The target is FeoA from Campylobacterales: MITLSQLNAGEKAFVTHIEADGELKQRLFSLGLRRGSHLKIKATSIAKSTMEIEVGSTLLALRFEEAKSIGVQRA

The starting nanobody, numbered sequentially along its chain: QVQLQESGGGLVQAGGSLRLSCKASGISSRIYTVTWYRQAPGKERELVALINPEGEIGTVDSVKGRFTISRDNVQNTVYLEMNNLKPEDTAVYYCNADDDELGLDYWGQGTQVTVSS

Predicted structure:
């Protein structure tokens, strides 16, 4: 199992598992990220410890720590 | 009451095909993410394929191109069509229906798939 935090810009994946707590989980769900969602990594910033992902037409910014809670499979 | 019933497992020669069914009752499978998992003896349960309420499908690399997941909303059933089966596909296959929003999930009892070489 790999997590979203392990992906690089340009990679595509689908979500297999979300181990987020209630607040983060609700935010992800409201933005359309759930099990089975396909995503693409648009950018990462090591300096800020963040990544931007595209889910459908939505661009979502996550901290690497948050992205560790999201299990993925490379597509 | 909610029930998931797997069927379609059995013994098949390598290269053969099987279609597993996961029939739901007490819930509508179209509003849940339905996932097929498998577990071989002595191994951890692993995800094989899933289909979410939007109809998005995810399939793991080890079975991509060989297994196809689909949903029939009229029959309230999710299928896993398995082609070109290999001995390493031998496992008990489970379906899971998960409501991400409420944290509720349901499991079937499993169906054995055995692929002989």
């Amino acid at each position: 199992m790999i997590t979203l935090s392990q992906l690089n810009a340009g990679e595509k994946a689908f979500v297999t598992h979300i181990e987020a707590d209630g607040e983060l989980k609700q935010r992800l769900f409201s933005l359309g990220l759930r099990r089975g969602s396909h995503l693409k990594i648009k950018a990462t910033s090591i300096a800020k410890s963040t990544m931007e992902i595209e889910v459908g037409s939505t661009l979502l910014a996550l901290r690497f720590e948050e992205a560790k809670s999201i299990g993925v499979q490379r597509a | 009451q909610v029930q998931l019933q797997e069927s379609g497992g059995g013994l098949v020669q390598a290269g053969g095909s099987l279609r597993l069914s996961c029939k739901a009752s007490g819930i509508s499978s179209r509003i849940y993410t339905v996932t097929w998992y498998r577990q071989a003896p002595g191994k951890e349960r692993e995800l094989v394929a899933l289909i979410n309420p939007e109809g998005e499908i995810g399939t793991v690399d080890s079975v991509k191109g060989r297994f196809t997941i689909s949903r029939d909303n009229v029959q309230n059933t999710v299928y896993l069509e398995m082609n070109n089966l290999k001995p390493e596909d031998t496992a008990v296959y489970y379906c899971n229906a998960d409501d991400d929003e409420l944290g509720l999930d349901y499991w079937g009892q499993g169906t054995q798939v055995t692929v002989s070489s």

All structures and effects on binding described here were computed, not measured, and may be mistaken.

## Design 1: position 50

With asparagine in place of the nanobody's Leu50, the design ranked far lower than the starting sequence, which remained the baseline. Leu50, in CDR2, had rested against the target's Phe14 and Gly36, and the variant could not be placed reliably on FeoA. An aromatic ring and a bare stretch of backbone probably offered a polar amide little to make up for the lost hydrophobic contact.

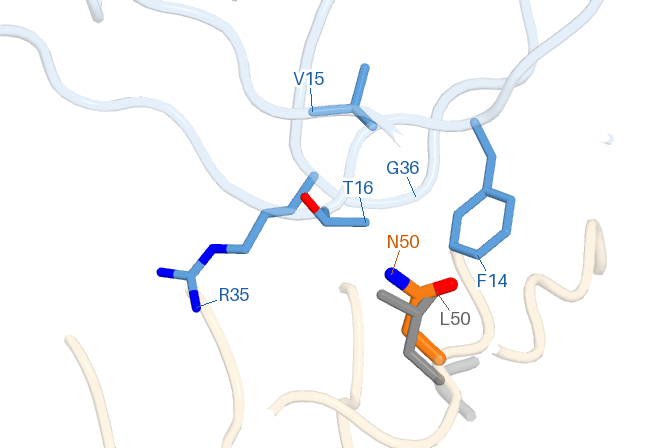
Asparagine (orange, the new side chain) in place of Leu50 (gray, the old one), with target residues in blue, including Phe14 and Gly36. The close-ups each come from a single predicted structure, whose polar contacts are dashed; the description keeps to bonds found in a majority of the models.

## Design 2: positions 56 and 100

Histidine in place of Glu56, together with tyrosine in place of Asp100, was predicted to destabilize the complex and was dropped. In CDR2, Glu56 had touched the target's Gly36. In CDR3, Asp100 had lain against the target's Arg35 and hydrogen-bonded through its backbone to Lys25. Both swaps traded an acid for a ring, and with no dependable model of the complex, neither could be singled out.

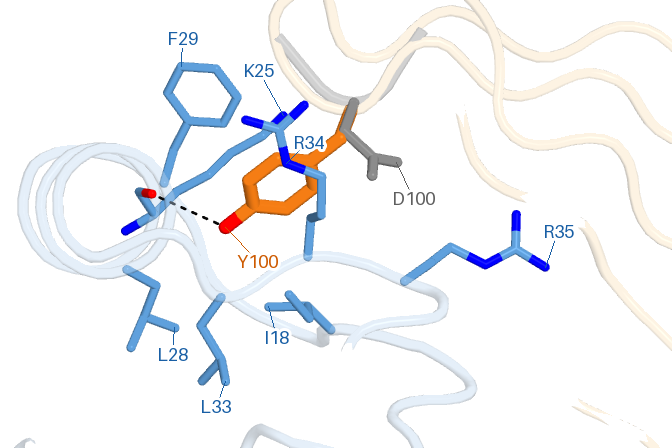
Tyrosine in place of Asp100, near the target's Lys25, Phe29, Arg34 and Arg35.

## Design 3: position 57

Leucine in place of Ile57 left the ranking essentially unchanged, and the baseline stood. Either residue hydrogen-bonded to the target's His38 through its backbone. This CDR2 contact needed no side-chain atoms, which likely explains the indifference to an exchange of isomers.

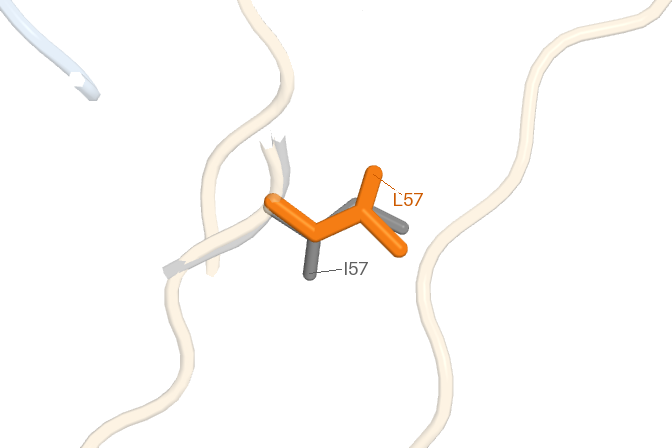
Leucine in place of Ile57, with no target residue near enough to be drawn.

## Design 4: positions 54 and 57

Alanine in place of Glu54 and proline in place of Ile57 were predicted to stabilize the complex, and the pair became the baseline. Ala54 gave up a salt bridge to the target's Arg34, while Pro57 kept the backbone bond to His38.

The neighbors rearranged. The binder's Asn52 moved its hydrogen bond from the backbone of the target's Arg35 to that of Gly36, Thr33 gained one to the Arg35 backbone, and Glu56 settled against His38. The binder's Thr35 lost its bond to Arg35, and Asp100 its bond to Lys25. Proline may have stiffened CDR2 in a useful shape, though the two swaps were not separated.

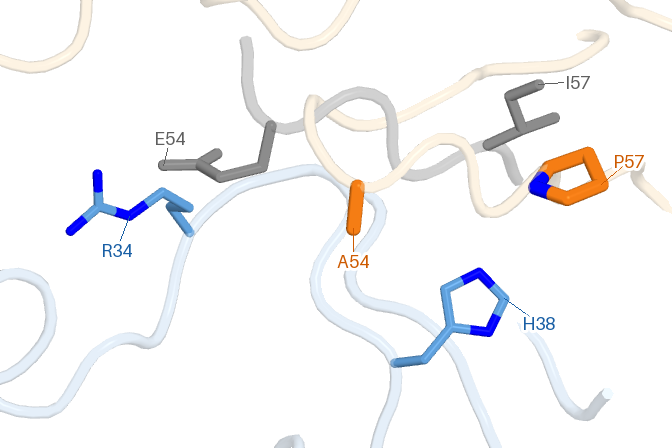
Proline in place of Ile57 and alanine in place of Glu54, with the target's Arg34 and His38.

## Design 5: positions 33 and 57

Predicted binding was weaker with asparagine in place of Thr33 and isoleucine in place of Pro57, so neither was kept. Asn33, in CDR1, still touched the target's Arg35 but lacked threonine's hydrogen bond to its backbone. Ile57 held on to His38, yet Asn52 returned from the target's Gly36 to Arg35, and Glu56 left His38. This partial return to the starting arrangement fit a shaping role for proline, although the swap at 33 could also have accounted for the drop.

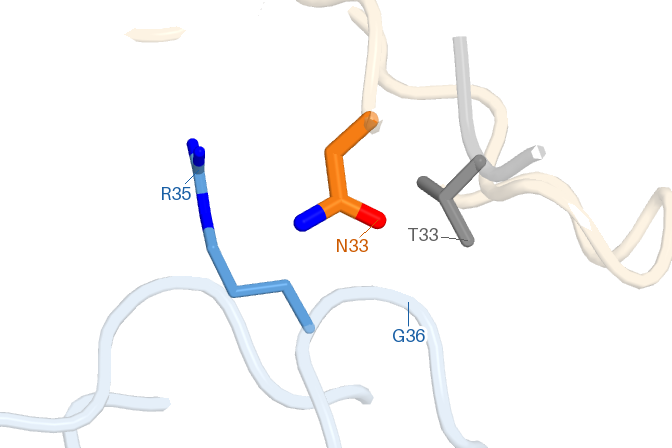
Asparagine in place of Thr33, beside the target's Arg35 and Gly36.

## Design 6: positions 33 and 100

The design with aspartate in place of Thr33 and serine in place of Asp100 scored far below the baseline and was discarded. No convincing complex emerged. Thr33 had bonded to the backbone of the target's Arg35, while Asp100 had by now come to lie against Phe29 and form a salt bridge with Arg34. Serine could not supply that charge, and aspartate may have been a poor substitute for a hydroxyl facing the backbone.

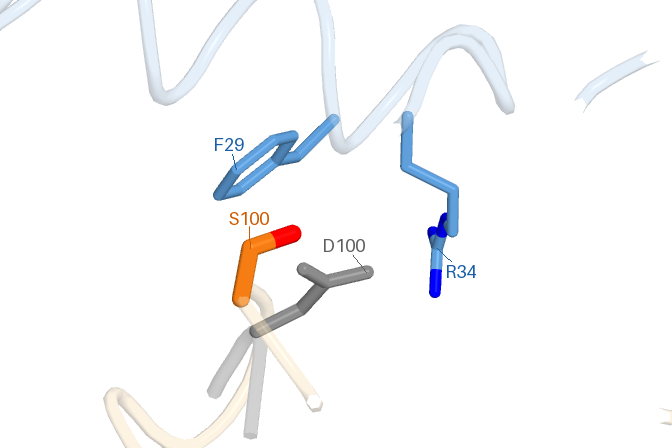
Serine in place of Asp100, laid onto the earlier design's pose, with the target's Phe29 and Arg34.

## Design 7: position 58

Leucine in place of Gly58 was computed to be strongly unfavorable, and glycine stayed. This CDR2 residue had only grazed the target's Phe14 and His38, yet the swap left the binding mode uncertain. A light contact need not mean spare room: the side chain may have collided with those rings, or the backbone may have needed glycine's flexibility.

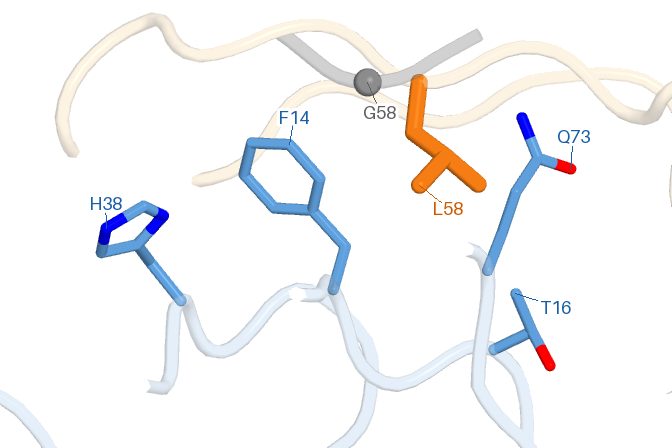
Leucine in place of Gly58, among the target's Phe14, Thr16, His38 and Gln73.

## Design 8: positions 52 and 56

Aspartate in place of Asn52, with histidine in place of Glu56, ranked much lower and was set aside. Asn52 had hydrogen-bonded to the backbone of the target's Gly36, and Glu56 had leaned on His38. The variant had no well-defined position on the target. Aspartate lacks asparagine's hydrogen-bond donor, a plausible cost here, but His56 had now appeared in two unfavorable pairs and was also suspect.

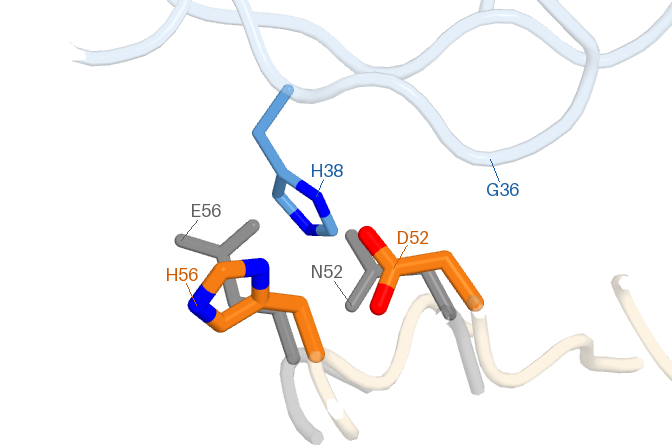
Aspartate in place of Asn52 and histidine in place of Glu56, with the target's Gly36 and His38.

## Design 9: position 98

Serine in place of Asp98 scored above the baseline and was carried forward. The aspartate, in CDR3, had pressed against the target's Arg35, whereas serine merely brushed it. The binder's Asp100 switched its salt bridge from Arg34 to Arg35 and gained a hydrogen bond to that residue's backbone. Removing one of several acids crowded around the arginine may have let a better-placed one engage it.

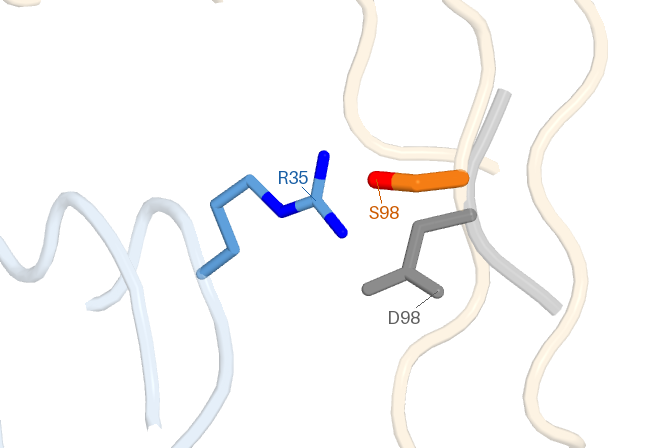
Serine in place of Asp98, next to the target's Arg35.

## Design 10: positions 58 and 105

Proline in place of Gly58 and asparagine in place of Asp105 were predicted to destabilize the complex severely, and the baseline was retained. The modelled arrangement was too uncertain to read. Proline restricted the backbone beside the target's Phe14 and His38, while asparagine removed the charge behind a CDR3 salt bridge to Arg35. This pair alone could not show which mattered more.

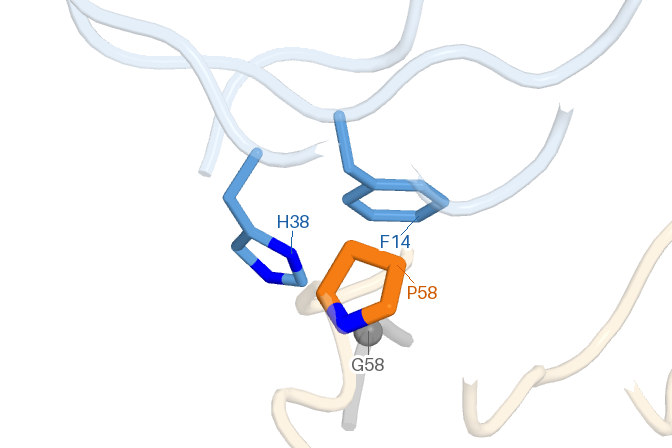
Proline in place of Gly58, laid onto the earlier design's pose, with the target's Phe14 and His38.

## Design 11: positions 59 and 98

With tyrosine in place of both Thr59 and Ser98, the design scored level with the baseline and was not adopted. Tyr59, like threonine, only skimmed the target's Phe14 and Gln73. Tyr98 made fuller contact with Arg35, but that arginine lost its hydrogen bond from the binder's Tyr37 and its salt bridge with Asp100. The ring seemed to have traded one way of holding the arginine for another.

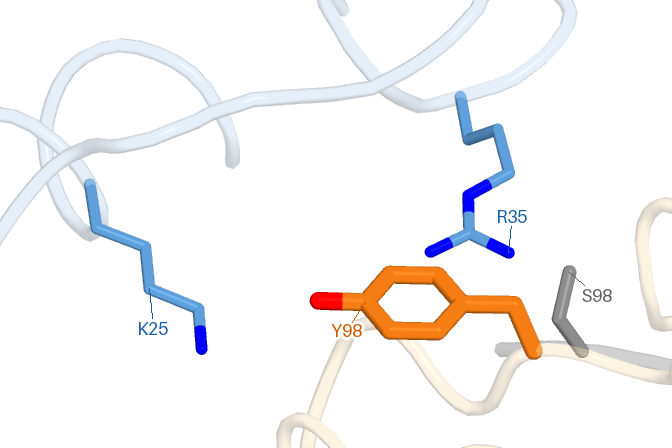
Tyrosine in place of Ser98, with the target's Lys25 and Arg35.

## Design 12: positions 58 and 100

Threonine in place of Gly58, combined with tyrosine in place of Asp100, gave far weaker predicted binding and was rejected. No trustworthy complex was found. Threonine put a branched side chain beside the target's Phe14 and His38. Tyrosine removed the carboxylate paired with Arg35 and added bulk near Phe29. Either change could have been enough.

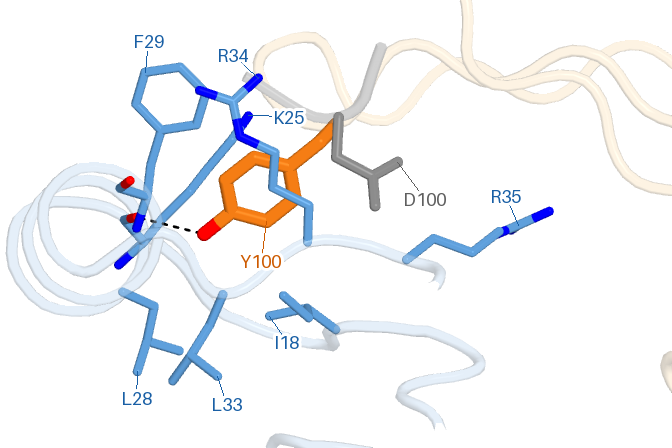
Tyrosine in place of Asp100, among target residues including Leu28, Phe29, Arg34 and Arg35.

## Design 13: positions 56 and 58

A design carrying methionine in place of Glu56 and asparagine in place of Gly58 ranked far below the baseline and went no further. Glu56 had contacted the target's His38, with Gly58 just reaching His38 and Phe14, and the variant found no clear footing. Asparagine can often adopt glycine-like backbone angles, so the result hinted at a shortage of space, although methionine may have contributed.

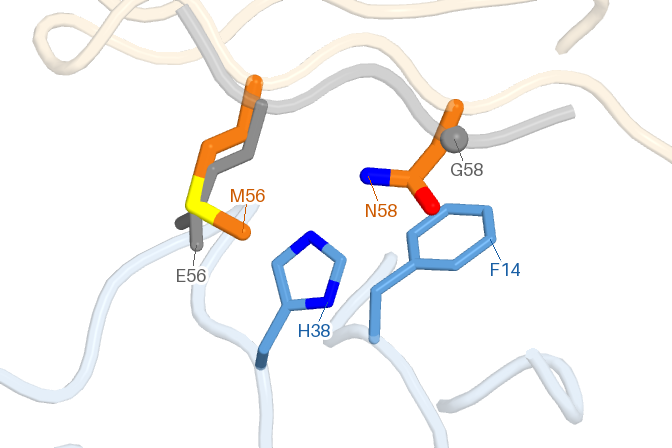
Asparagine in place of Gly58 and methionine in place of Glu56, with the target's Phe14 and His38.

## Design 14: positions 100 and 105

Glutamate in place of Asp100 plus tyrosine in place of Asp105 was computed to be unfavorable, so both aspartates stayed. Glu100 kept the contacts with the target's Phe29 and Arg35, including the bond to the arginine's backbone, but not the salt bridge. Tyr105 lost its bridge too and made no lasting contact. A new hydrogen bond from the binder's Ser98 to Arg35 apparently did not compensate for the missing ion pairs.

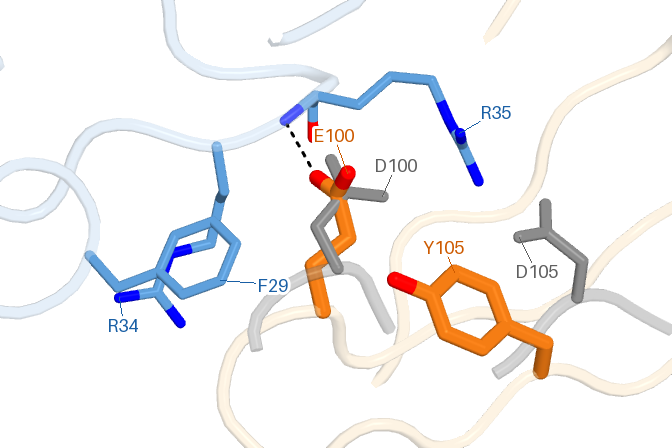
Glutamate in place of Asp100 and tyrosine in place of Asp105, with the target's Phe29, Arg34 and Arg35.

## Design 15: positions 52 and 98

Phenylalanine in place of Asn52 and glycine in place of Ser98 scored far lower, leaving the baseline as it was. The complex could not be modelled with any assurance. Ser98 had made only slight contact with the target's Arg35, so the likelier cause was phenylalanine, which was bulky and could not reproduce asparagine's bond to the Gly36 backbone. Glycine might also have loosened CDR3.

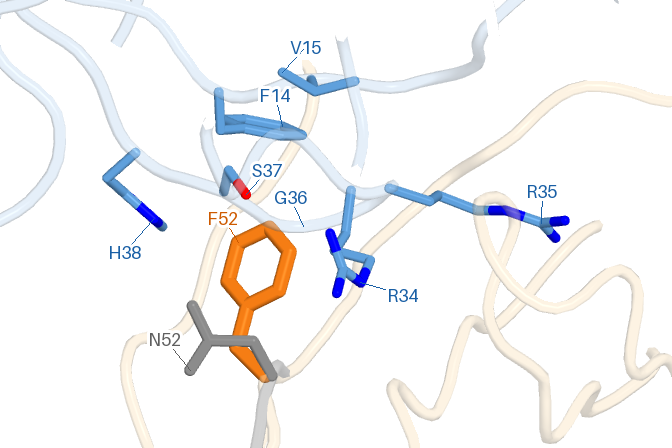
Phenylalanine in place of Asn52, laid onto the earlier design's pose, near the target's Arg35, Gly36 and His38.

## Design 16: position 105

Asparagine in place of Asp105, this time alone, made no appreciable difference to predicted binding and was not kept. The salt bridge to the target's Arg35 became a hydrogen bond, so a neutral polar partner seemed sufficient here. That pointed to Pro58 as the main cause of the drop in design 10.

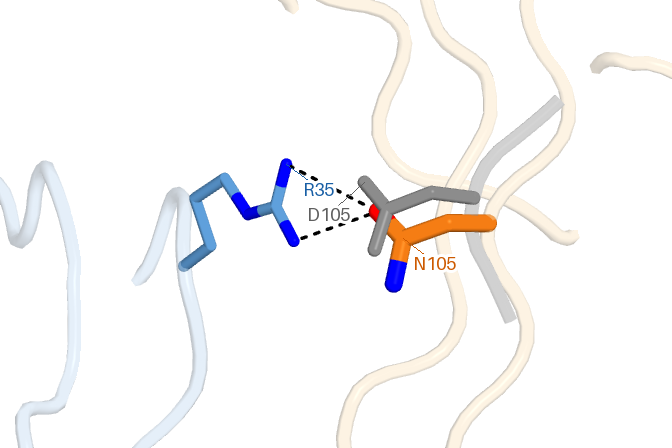
Asparagine in place of Asp105, beside the target's Arg35.

## Design 17: positions 50 and 58

Phenylalanine in place of Leu50, alongside methionine in place of Gly58, was computed to be highly unfavorable, and both were dropped. Leu50 and Gly58 had each faced the target's Phe14, and enlarging them together left no credible binding mode. Crowding was the natural reading, but since every replacement of Gly58 had fared badly, this said little about phenylalanine itself.

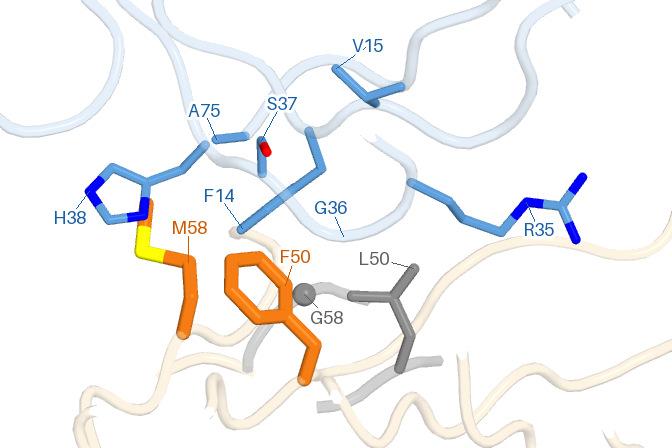
Phenylalanine in place of Leu50 and methionine in place of Gly58, near the target's Phe14, Gly36 and His38.

## Design 18: positions 31 and 99

With aspartate in place of Ile31 and arginine in place of Asp99, the design ranked higher and became the baseline. Neither position, in CDR1 and CDR3 respectively, made a persistent contact with FeoA before or after, so the contacts did not explain the gain. An indirect effect on loop shape or charge balance was possible.

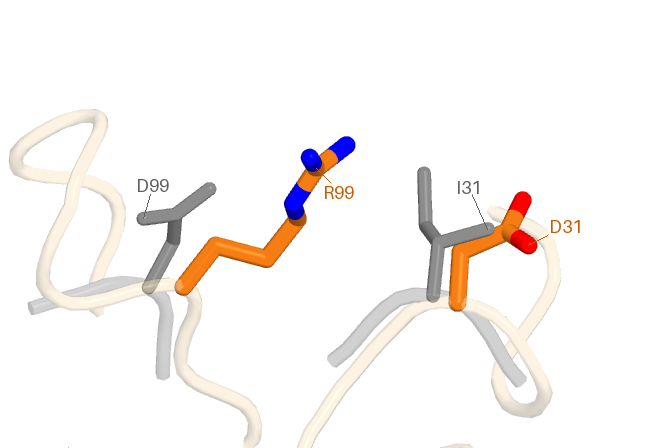
Arginine in place of Asp99 and aspartate in place of Ile31, with no target residue near enough to be drawn.

## Design 19: positions 33 and 96

Predicted binding was much weaker with proline in place of Thr33 and aspartate in place of Asn96, and the baseline held. In CDR3, Asp96 turned a hydrogen bond to the target's Arg35 into a salt bridge. Pro33 touched the same arginine but lost threonine's bond to its backbone, as did the binder's Asp100, and Glu101 lost its close fit against Arg34. The added ion pair apparently could not offset these losses, though the two swaps were not tested apart.

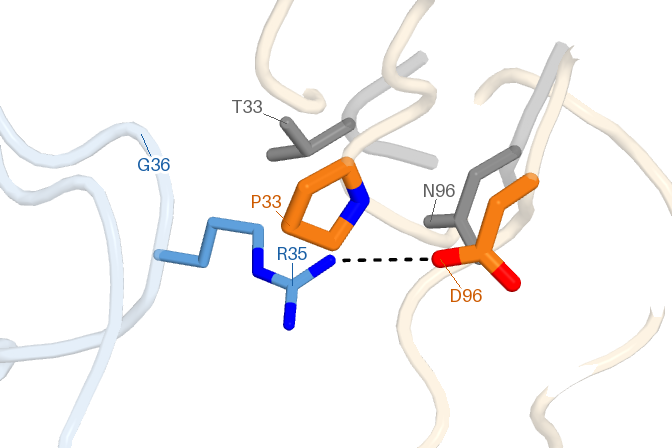
Proline in place of Thr33 and aspartate in place of Asn96, with the target's Arg35 and Gly36.

## What FeoA wants from a binder

The best overall was design 18, which carried Asp31, Ala54, Pro57, Ser98 and Arg99. It ranked far higher than the start, and its interface was predicted with confidence.

Its sequence: QVQLQESGGGLVQAGGSLRLSCKASGISSRDYTVTWYRQAPGKERELVALINPAGEPGTVDSVKGRFTISRDNVQNTVYLEMNNLKPEDTAVYYCNASRDELGLDYWGQGTQVTVSS

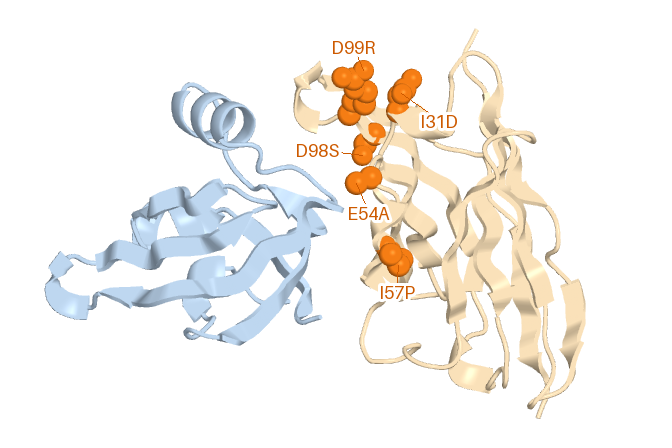
The whole final complex, with the target pale blue, the binder pale orange and the side chains that differ from the start as orange spheres.

The predictions favored a binder organized around the target's Arg35. The nanobody's Thr33 and Asp100 bonded to its backbone, Tyr37 and Asn96 added hydrogen bonds, and Asp100 and Asp105 formed salt bridges. Glu101 paired with the neighboring Arg34 and joined Asp100 against Phe29. Placement seemed to matter more than total negative charge: serine was preferred to aspartate at 98, and asparagine served equally well at 105. Every design that replaced Thr33 or Asp100 ranked lower, though always with a second swap present.

Across the target's Phe14, Gly36 and His38, the models favored a close CDR2 fit, with hydrophobic leucine at 50, asparagine at 52 to bond to the Gly36 backbone, glutamate at 56 and glycine at 58. Position 57 bonded through its backbone, and proline there, paired with alanine at 54, came out ahead. The framework's Leu47 and Val60 completed this face against the target's Phe14, Thr16 and Gln73.

The clearest things to avoid, by these predictions, were a side chain at 58 and a polar swap such as asparagine at 50, followed by changes that gave up hydrogen bonds to the backbone of the target's Arg35 and Gly36.